The target was a 2'-5' RNA ligase from Actinomycetes: MAHSVELLLDADTDRTIRDRWDALTDVGIRSQAAHRGPSNRPHVTVAVAAAISAAVDAELTAVAATMLPLPCRIGAPVVFGHEPFVLARLVVPSAELLELQARIHRICLPHMTTGPFPHACPGSWTPHVTLARRLHAAQLERALPLAGDDLDATFVRLRRWDGDTKTEYALS

The starting binder was an antibody Fv: VH: QVQLVQSGAEVKKPGASVKVSCKAFGYNFGMYNIHWVRQAPGQGLEWVGWIRGVPGITNYAQKFQGRVTMTRDTSISTAYMELSRLRSDDTAVYYCARNLLDKPELDIWGQGTMVTVSS VL: DIQMTQSPSSVSASVGDRVTIACRASESIKDYLNWYQQRPGKAPQLLIYAASNLESGVPSRFSGSGSGTDFTLTINSLQPEDFATYYCQQRRRRPYTFGGGTKLEIK

The two are predicted to dock like this:
């Protein structure tokens, strides 16, 4: 039901993360691979709210044209919350990535009917690629070795996701 | 028009090095990897490695690790492959080819550079 | 390394024939397979990506199918310009290996 603005990764990194999703599934852990639609792919959420108006699309397209491609590093495994946990990979928060996120936030903020989710605000944002959600402690213990190594990657595209209609809009 | 233009043929002795260039025209060099693929006379295609235009990260086939160095100069949209300690079985046509960062296929290929290694 | 095995290594066919070329991977490559055509003395050219998608400008008489380990390239109603060598390439894991090639000759 949420709307988001998301960064997408180069094809080699996309494939590698999908292989990690599959490795988790192979040991009985429900990963992000459970979604089979063509919109399901590794991403980094940079803005998220209950709704984000399509009015943002022109300005966000211009941001993508000037700031992508953006080299990045997929860094350490991270765990969000407490049981049930989320396992993800940290994206190293470079100055350029933080600036990109802040610009996107500024553009989207007036078009978010109930405001942004708290963890998507600049200064509070932990950039990440999700591997698996709703993990119990024993599952997390099994999942960590399958989270893989760090990756040198590149953000190559920007999209808006409408969770109400399950529709993606290419912004680059 | 979009194209990749490679440097001319080279004749080398065993033990020498060769450096082949691949100049890109008509597209954003930083949005692509440049792959190097070789073809020995009468033989099939063999993947050597690739370099990303920005930030210049590389990946090499293990067979060539330690002998190949791929570089690029973004200011002139040119990729380079250097192969050292040449031996006769390095004799091949060396192609460069590109893939868009979010698409794995090699959509544009250079014309090839013949490298002959003979004593 | 993932080995890519093409069969046959060569085939003779007449204009108008239907030709099928097989490519087998030594382990699953999902749909991460591309097909290339190489005419004599020329660089390879992309025909098909992600196992089944035609590259822009490629005639509809070409088609690709398969997933996992077994893939085929099919040419319906063979034309004179189709006499070339065909290579598959996997993009699942480095090194991004090619098949040995299939030479298609006029007979």
């Amino acid at each position: 039901m949420a709307h988001s603005v998301e960064l997408l990764l180069d094809a080699d990194t996309d494939r590698t993360i999908r292989d990690r999703w599959d490795a988790l599934t192979d040991v009985g852990i429900r990963s992000q691979a459970a979604h089979r639609g063509p919109s399901n792919r590794p991403h980094v959420t940079v803005a998220v709210a209950a709704a984000i108006s399509a009015a943002v699309d022109a300005e966000l397209t211009a941001v993508a044209a000037t700031m992508l491609p953006l080299p990045c590093r997929i860094g350490a495994p991270v765990v969000f919350g407490h049981e049930p946990f989320v396992l993800a990979r940290l994206v190293v928060p470079s100055a350029e990535l933080l600036e990109l996120q802040a610009r996107i936030h500024r553009i989207c903020l007036p078009h978010m009917t109930t405001g942004p989710f708290p963890h998507a605000c600049p200064g509070s944002w932990t950039p990440h690629v999700t591997l698996a959600r709703r993990l119990h402690a024993a599952q997390l213990e099994r999942a960590l070795p399958l989270a893989g190594d760090d990756l040198d990657a590149t953000f190559v595209r920007l999209r808006r996701w409408d969770g109400d209609t399950k529709t993606e809009y290419a912004l680059s | 028009q979009v194209q990749l233009v490679q440097s001319g043929a080279e004749v080398k002795k065993p033990g020498a090095s060769v450096k082949v260039s691949c100049k890109a025209f008509g597209y954003n060099f930083g949005m692509y990897n440049i792959h190097w693929v070789r073809q020995a006379p009468g033989q099939g295609l063999e993947w050597v490695g690739w370099i990303r235009g920005v930030p210049g990260i590389t990946n090499y086939a293990q067979k060539f690790q330690g002998r190949v160095t791929m570089t690029r100069d973004t200011s002139i949209s040119t990729a380079y492959m250097e192969l050292s300690r040449l031996r006769s079985d390095d004799t091949a046509v060396y192609y460069c080819a590109r893939n868009l960062l979010d698409k794995p296929e090699l959509d544009i290929w250079g014309q090839g550079t013949m490298v002959t290694v003979s004593s | 390394d993932i080995q890519m095995t093409q069969s046959p290594s060569s085939v003779s066919a007449s204009v108008g024939d239907r030709v099928t070329i097989a490519c087998r991977a030594s382990e699953s490559i999902k749909d991460y397979l591309n097909w290339y055509q190489q005419r004599p003395g020329k660089a390879p050219q992309l025909l098909i990506y992600a196992a089944s998608n035609l590259e822009s400008g490629v005639p509809s008489r070409f088609s690709g199918s398969g997933s996992g380990t077994d893939f085929t390239l099919t040419i319906n109603s063979l034309q004179p310009e189709d006499f070339a060598t065909y290579y598959c390439q996997q993009r699942r894991r480095r090194p991004y290996t090619f098949g040995g090639g299939t030479k298609l000759e006029i007979k």

Numbering runs sequentially along each chain, without an antibody scheme. Every structure and outcome here was computed, and none was measured.

The site combined a helical face bearing target Asp12, Arg15, Arg18, Asp19 and Asp22 with nearby Asp10, a strand running from Asp152 to Arg157, and Pro69 and Pro71. The light chain faced the helix, while the heavy chain reached from the start of that helix to the strand and the prolines. Each variant was made from and compared with the reference, meaning the best design up to that point.

Light-chain Arg94Tyr replaced a CDR-L3 arginine that had no consistent contact with the target. The variant came out ahead in the prediction and became the reference. The tyrosine only grazed target Asp12 and Arg15, but heavy-chain Asn33 gained a hydrogen bond to that aspartate and heavy-chain Trp50 packed against it. The benefit may therefore have been indirect, through better seating of neighboring residues.

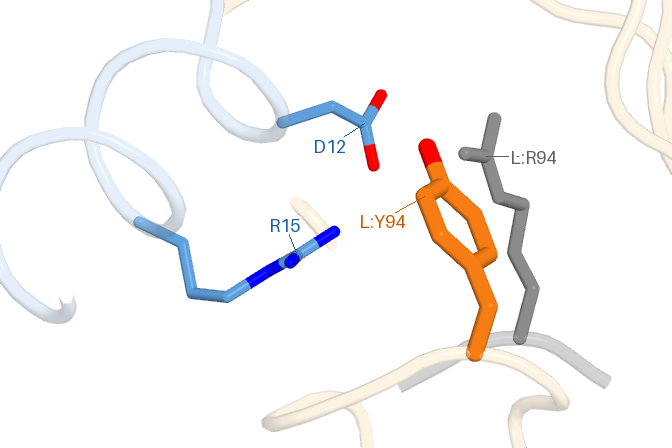
Light-chain Arg94Tyr beside target Asp12 and Arg15, with the old side chain gray, the new one orange and target residues blue. Throughout, dashed lines are the polar contacts of just the one model drawn; the discussion ignores those that don't recur across predictions.

Light-chain Arg91Trp changed a CDR-L3 residue that, in this reference, only brushed target Arg15. The substitution was predicted to be tolerated, with no real gain, and was not kept. Tryptophan lay against target Arg15 and made a backbone hydrogen bond to it. Target Asp12 gained a hydrogen bond from light-chain Tyr94 but lost the one from heavy-chain Asn33, so the changes may have cancelled.

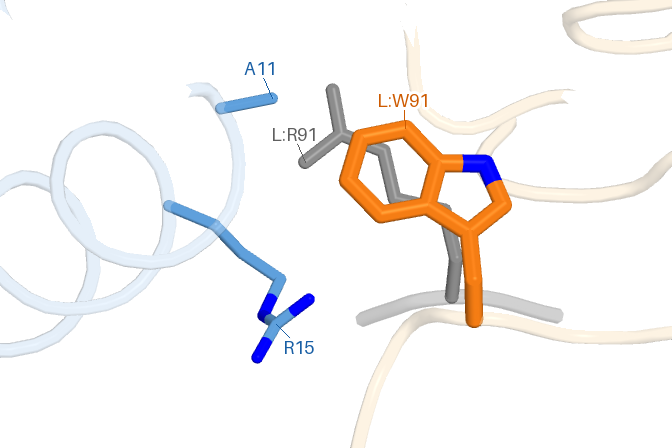
Light-chain Arg91Trp with target Ala11 and Arg15.

Light-chain Arg92Glu reversed the charge of a CDR-L3 residue that formed salt bridges with target Asp19 and Asp22 and a backbone hydrogen bond to target Arg15. By the model, this variant was far less likely to bind. The glutamate rested against Arg15 but sat close to both aspartates, which probably turned attraction into repulsion.

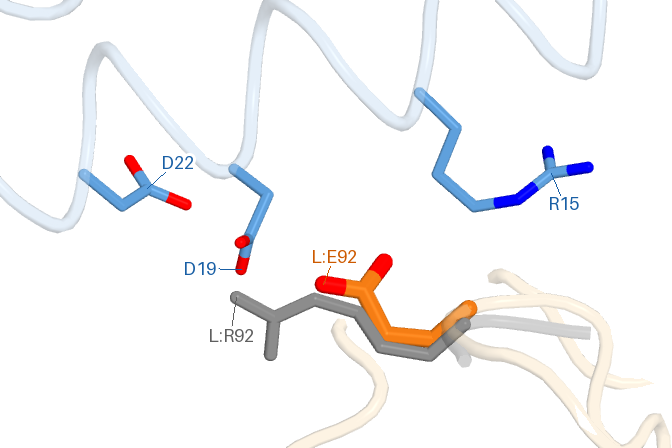
Light-chain Arg92Glu with target Arg15, Asp19 and Asp22.

Heavy-chain Arg52Lys altered a CDR-H2 arginine that lay against target Asp10, formed salt bridges with Asp10 and Asp12, and hydrogen-bonded to Thr154. It came out far behind in the prediction. Lysine merely skimmed target Asp10 and Asp152. Heavy-chain Val54 picked up contacts with target Pro69, Pro71 and Thr154, but heavy-chain Asn33 lost its bond to Asp12 and heavy-chain Leu101 its contact with Thr154. Positive charge alone was apparently insufficient, perhaps because arginine's broad guanidinium group can span partners that lysine's amine cannot.

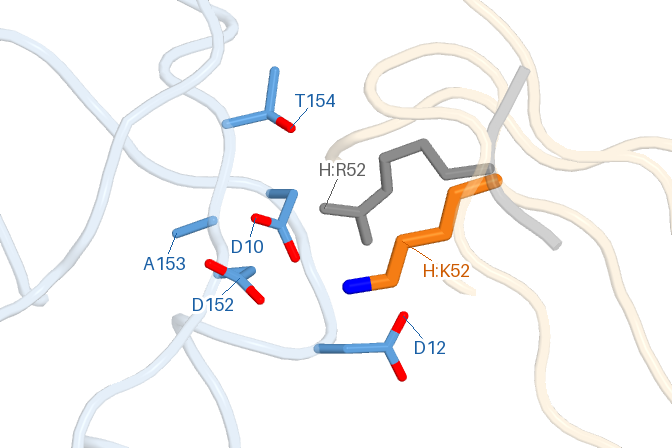
Heavy-chain Arg52Lys with target Asp10, Asp12, Asp152 and Thr154.

Heavy-chain Arg52Asn put a short, neutral amide in place of the same link to target Asp10, Asp12 and Thr154. This was predicted to be severely damaging. The model could not place the antibody reliably, leaving no new contacts to interpret, but asparagine presumably lacked both the reach and the charge.

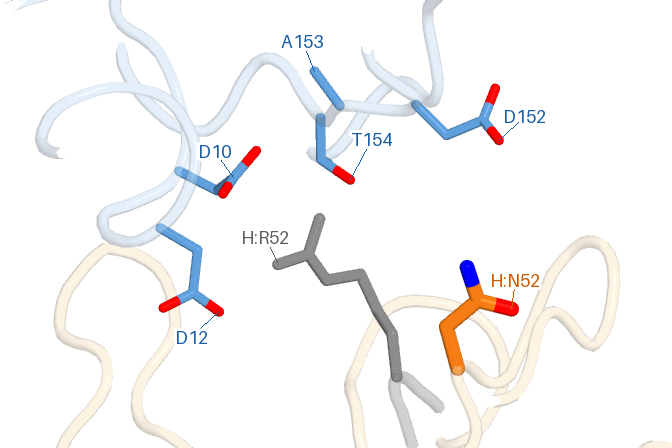
Heavy-chain Arg52Asn with target Asp10, Asp12 and Thr154.

Light-chain Arg92Tyr exchanged the arginine that paired with target Asp19 and Asp22 for a neutral aromatic residue. The prediction put it about level with the reference, which stayed unchanged. Tyrosine kept the backbone hydrogen bond to target Arg15, packed against that residue and hydrogen-bonded to Asp19. These contacts seemed to compensate for the salt bridges, suggesting that the position did not strictly need a positive charge.

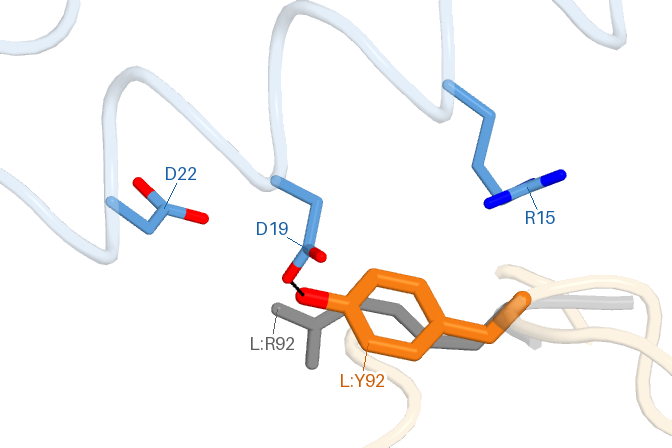
Light-chain Arg92Tyr with target Arg15, Asp19 and Asp22.

Heavy-chain Pro55Ala/Asp102Met changed two loops together. The CDR-H2 proline had rested on target Pro71, while the CDR-H3 aspartate had contacted target Val156 and Arg157, forming a salt bridge with the latter. The pair fell far behind in the prediction, and no dependable binding arrangement emerged. Losing the salt bridge was a plausible cause, although this variant alone could not separate the substitutions.

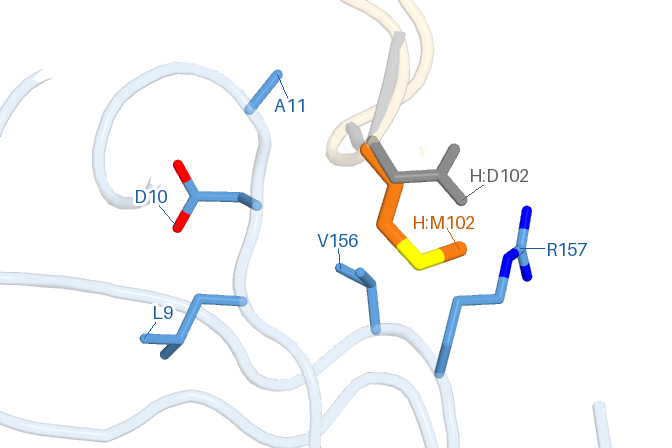
Heavy-chain Asp102Met, laid onto the earlier design's pose, with target Ala11, Val156 and Arg157.

Light-chain Arg92Leu/Arg93Gln removed adjacent CDR-L3 charges. Both arginines had formed salt bridges with target Asp19, and the first also engaged target Asp22 and Arg15. The model rated the variant much less likely to bind and gave no trustworthy complex. Removing both charges may have left the acidic helix poorly matched, particularly as a leucine side chain cannot hydrogen-bond, but neither substitution was tested alone.

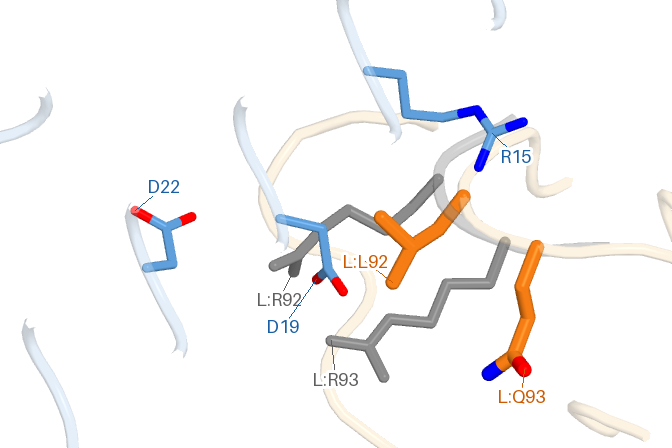
Light-chain Arg92Leu/Arg93Gln with target Arg15, Asp19 and Asp22.

Light-chain Tyr94Asp replaced the tyrosine that lightly touched target Asp12 and Arg15. It came out behind in the prediction. The new aspartate made no lasting target contact, and heavy-chain Asn33 lost its hydrogen bond to target Asp12. This fitted the idea that the ring supported its neighbors.

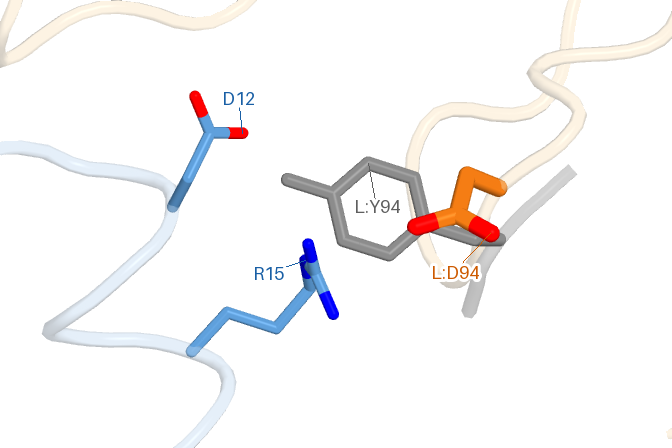
Light-chain Tyr94Asp with target Asp12 and Arg15.

Heavy-chain Arg52Phe/Lys103Asp changed the arginine engaging target Asp10, Asp12 and Thr154, along with a CDR-H3 lysine that grazed target Ala11. The combination was predicted to be highly damaging, and its placement on the target was uncertain. Given the earlier replacements, losing the arginine could have been enough, though an added negative charge near an acidic surface may have contributed.

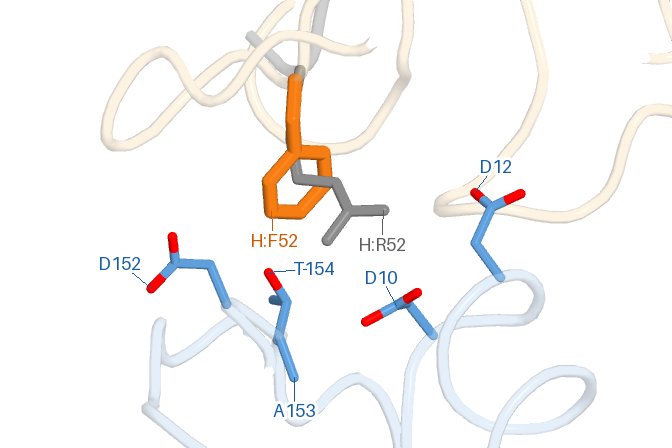
Heavy-chain Arg52Phe, laid onto the earlier design's pose, with target Asp10, Asp12 and Thr154.

Heavy-chain Pro55Ala, this time alone, replaced the proline resting on target Pro71. By the model it was more likely to bind, and it joined light-chain Arg94Tyr in the reference. Alanine kept the contact, while neighboring heavy-chain Val54 now packed against target Pro69 and Pro71. Removing the ring may have let the loop settle onto this nonpolar patch. The result also pointed to heavy-chain Asp102Met as the likely problem in the earlier pair.

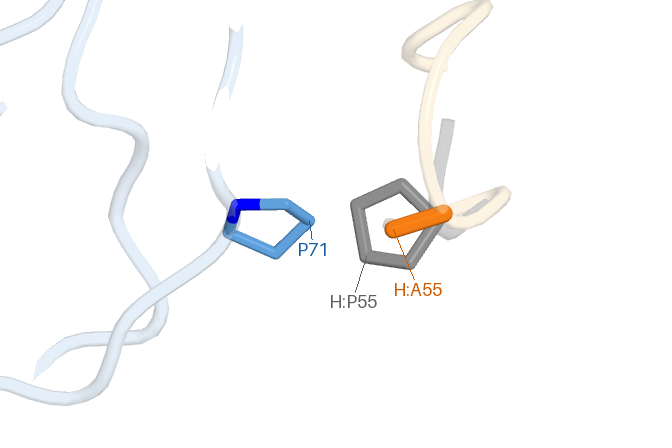
Heavy-chain Pro55Ala with target Pro71.

Heavy-chain Arg52Gly removed the entire side chain that tied together target Asp10, Asp12 and Thr154. The variant trailed the reference by a wide margin in the prediction. No reliable complex was modelled, consistent with the arginine serving as an anchor.

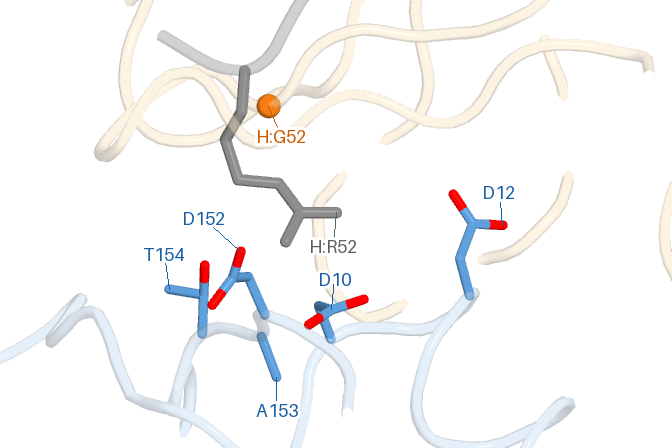
Heavy-chain Arg52Gly with target Asp10, Asp12 and Thr154.

Light-chain Tyr32Arg swapped out a CDR-L1 ring that lay against target Arg15. Binding became far less likely, according to the model. The new arginine sat near target Arg18, and light-chain Arg91 lost a backbone hydrogen bond to target Arg15. Lost packing and charge repulsion probably both mattered, since this helix carried positive groups among its aspartates.

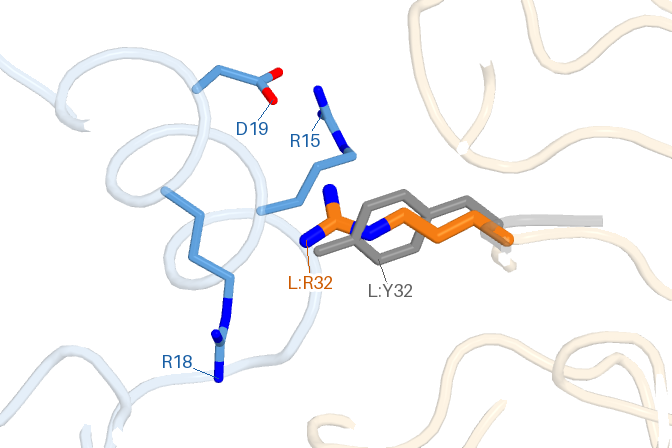
Light-chain Tyr32Arg with target Arg15, Arg18 and Asp19.

Heavy-chain Asn33His enlarged the CDR-H1 residue that hydrogen-bonded to target Asp12. It was predicted to be strongly damaging. Histidine made only glancing contact with that aspartate, while heavy-chain Arg52 gained a hydrogen bond to the backbone of target Asp152. The bulkier ring may have fitted poorly among the polar groups surrounding target Asp12.

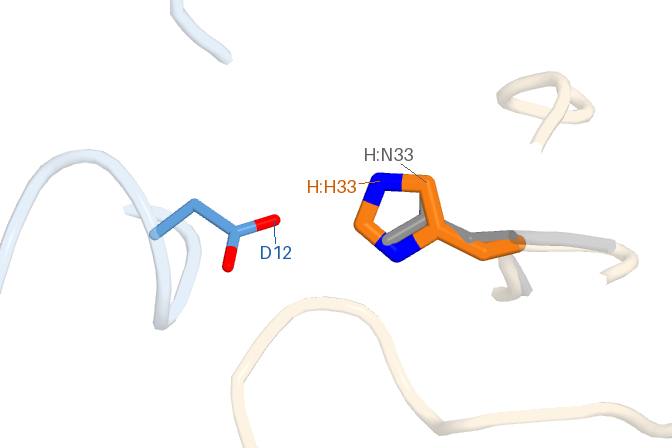
Heavy-chain Asn33His with target Asp12.

Heavy-chain Met31Gln/light-chain Tyr94Arg replaced a CDR-H1 methionine lying on target Pro69 and restored the original arginine where tyrosine had brushed target Asp12 and Arg15. The prediction placed this variant far behind. Glutamine still contacted Pro69, but the arginine found no stable partner and heavy-chain Asn33 lost its bond to target Asp12. The reversion probably undid the earlier gain, while any cost of the glutamine remained unresolved.

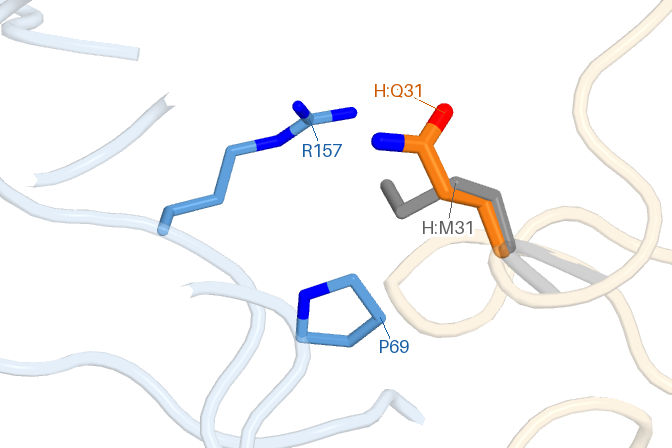
Heavy-chain Met31Gln with target Pro69 and Arg157.

Light-chain Arg91Ser/Tyr96Asp altered two CDR-L3 residues. In this reference the arginine made a salt bridge with target Asp12 and a backbone hydrogen bond to target Arg15, and the tyrosine hydrogen-bonded to both. The variant was less likely to bind, by the model. Serine scarcely reached target Arg15, and the new aspartate had no consistent contact. Heavy-chain Asn33 also lost its bond to target Asp12, and light-chain Arg92 came near the like-charged target Arg15. A thinner polar network was the likely explanation, with each substitution's share unknown.

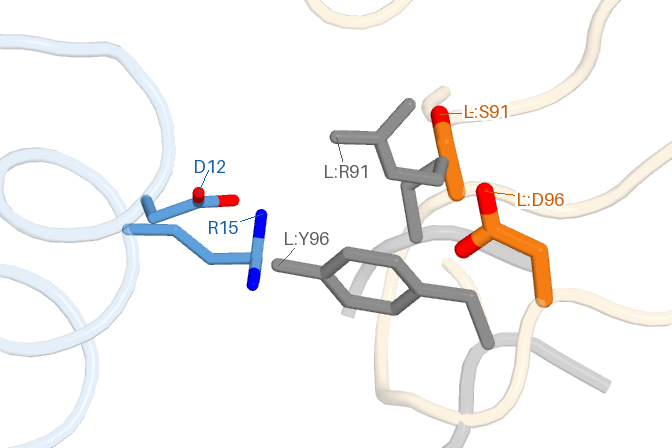
Light-chain Arg91Ser/Tyr96Asp with target Asp12 and Arg15.

Heavy-chain Gly30Leu/Gly53Pro replaced a CDR-H1 glycine that skimmed target Pro69 and a CDR-H2 glycine with no regular target contact. The pair was predicted to be advantageous and became the reference. Leucine still only skimmed Pro69, and the new proline found no steady partner. Elsewhere, heavy-chain Leu101 gained packing against target Pro69, while heavy-chain Asn33 lost its bond to target Asp12, so that bond was apparently dispensable here. The contacts did not clearly explain the gain. Replacing flexible glycines may have steadied the loops, but neither substitution could be credited individually.

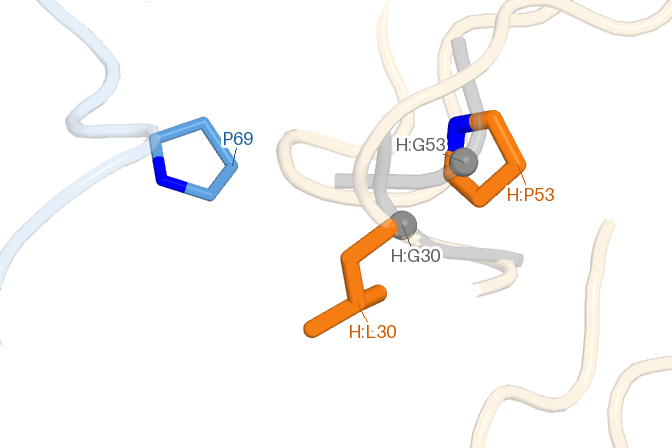
Heavy-chain Gly30Leu/Gly53Pro with target Pro69.

The best design overall carried heavy-chain Gly30Leu/Gly53Pro/Pro55Ala and light-chain Arg94Tyr. It came out far ahead of the start in the prediction, with a confidently modelled interface.

Its sequence was: VH: QVQLVQSGAEVKKPGASVKVSCKAFGYNFLMYNIHWVRQAPGQGLEWVGWIRPVAGITNYAQKFQGRVTMTRDTSISTAYMELSRLRSDDTAVYYCARNLLDKPELDIWGQGTMVTVSS VL: DIQMTQSPSSVSASVGDRVTIACRASESIKDYLNWYQQRPGKAPQLLIYAASNLESGVPSRFSGSGSGTDFTLTINSLQPEDFATYYCQQRRRYPYTFGGGTKLEIK

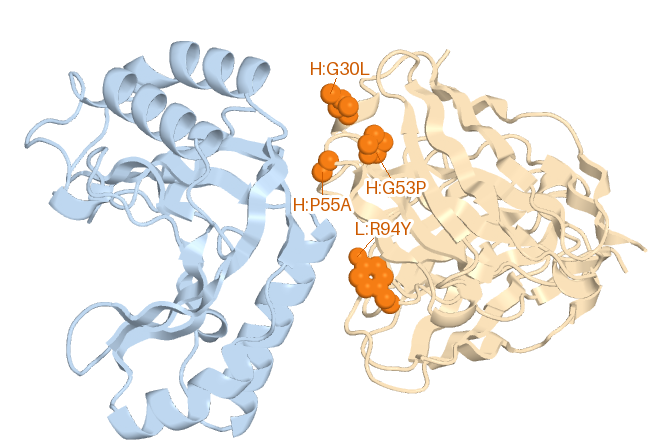
The whole final complex, with the target pale blue, the binder pale orange and side chains that differ from the start as orange spheres.

Taken together, the predictions most clearly favored heavy-chain Arg52 against target Asp10, Asp12 and Thr154, where even lysine fell far short. Around target Asp12 and Arg15 they favored the small amide of heavy-chain Asn33 and the rings of light-chain Tyr32 and Tyr94. Light-chain position 91 accepted arginine or tryptophan, and light-chain position 92 accepted arginine or tyrosine, both able to donate a hydrogen bond to target Asp19. Light-chain Tyr96 and the salt bridge from heavy-chain Asp102 to target Arg157 also looked worth keeping, though that evidence came from paired substitutions.

Over target Pro69 and Pro71, the favored design placed nonpolar heavy-chain Met31, Val54, Ala55 and Leu101, with the heavy-chain Leu30 and Pro53 pair in the surrounding loops. The predictions argued against removing both light-chain Arg92 and Arg93, and against putting an acid beside target Asp19 and Asp22 or an arginine beside target Arg18. On this mixed surface, they favored matching each charge to its immediate neighbors.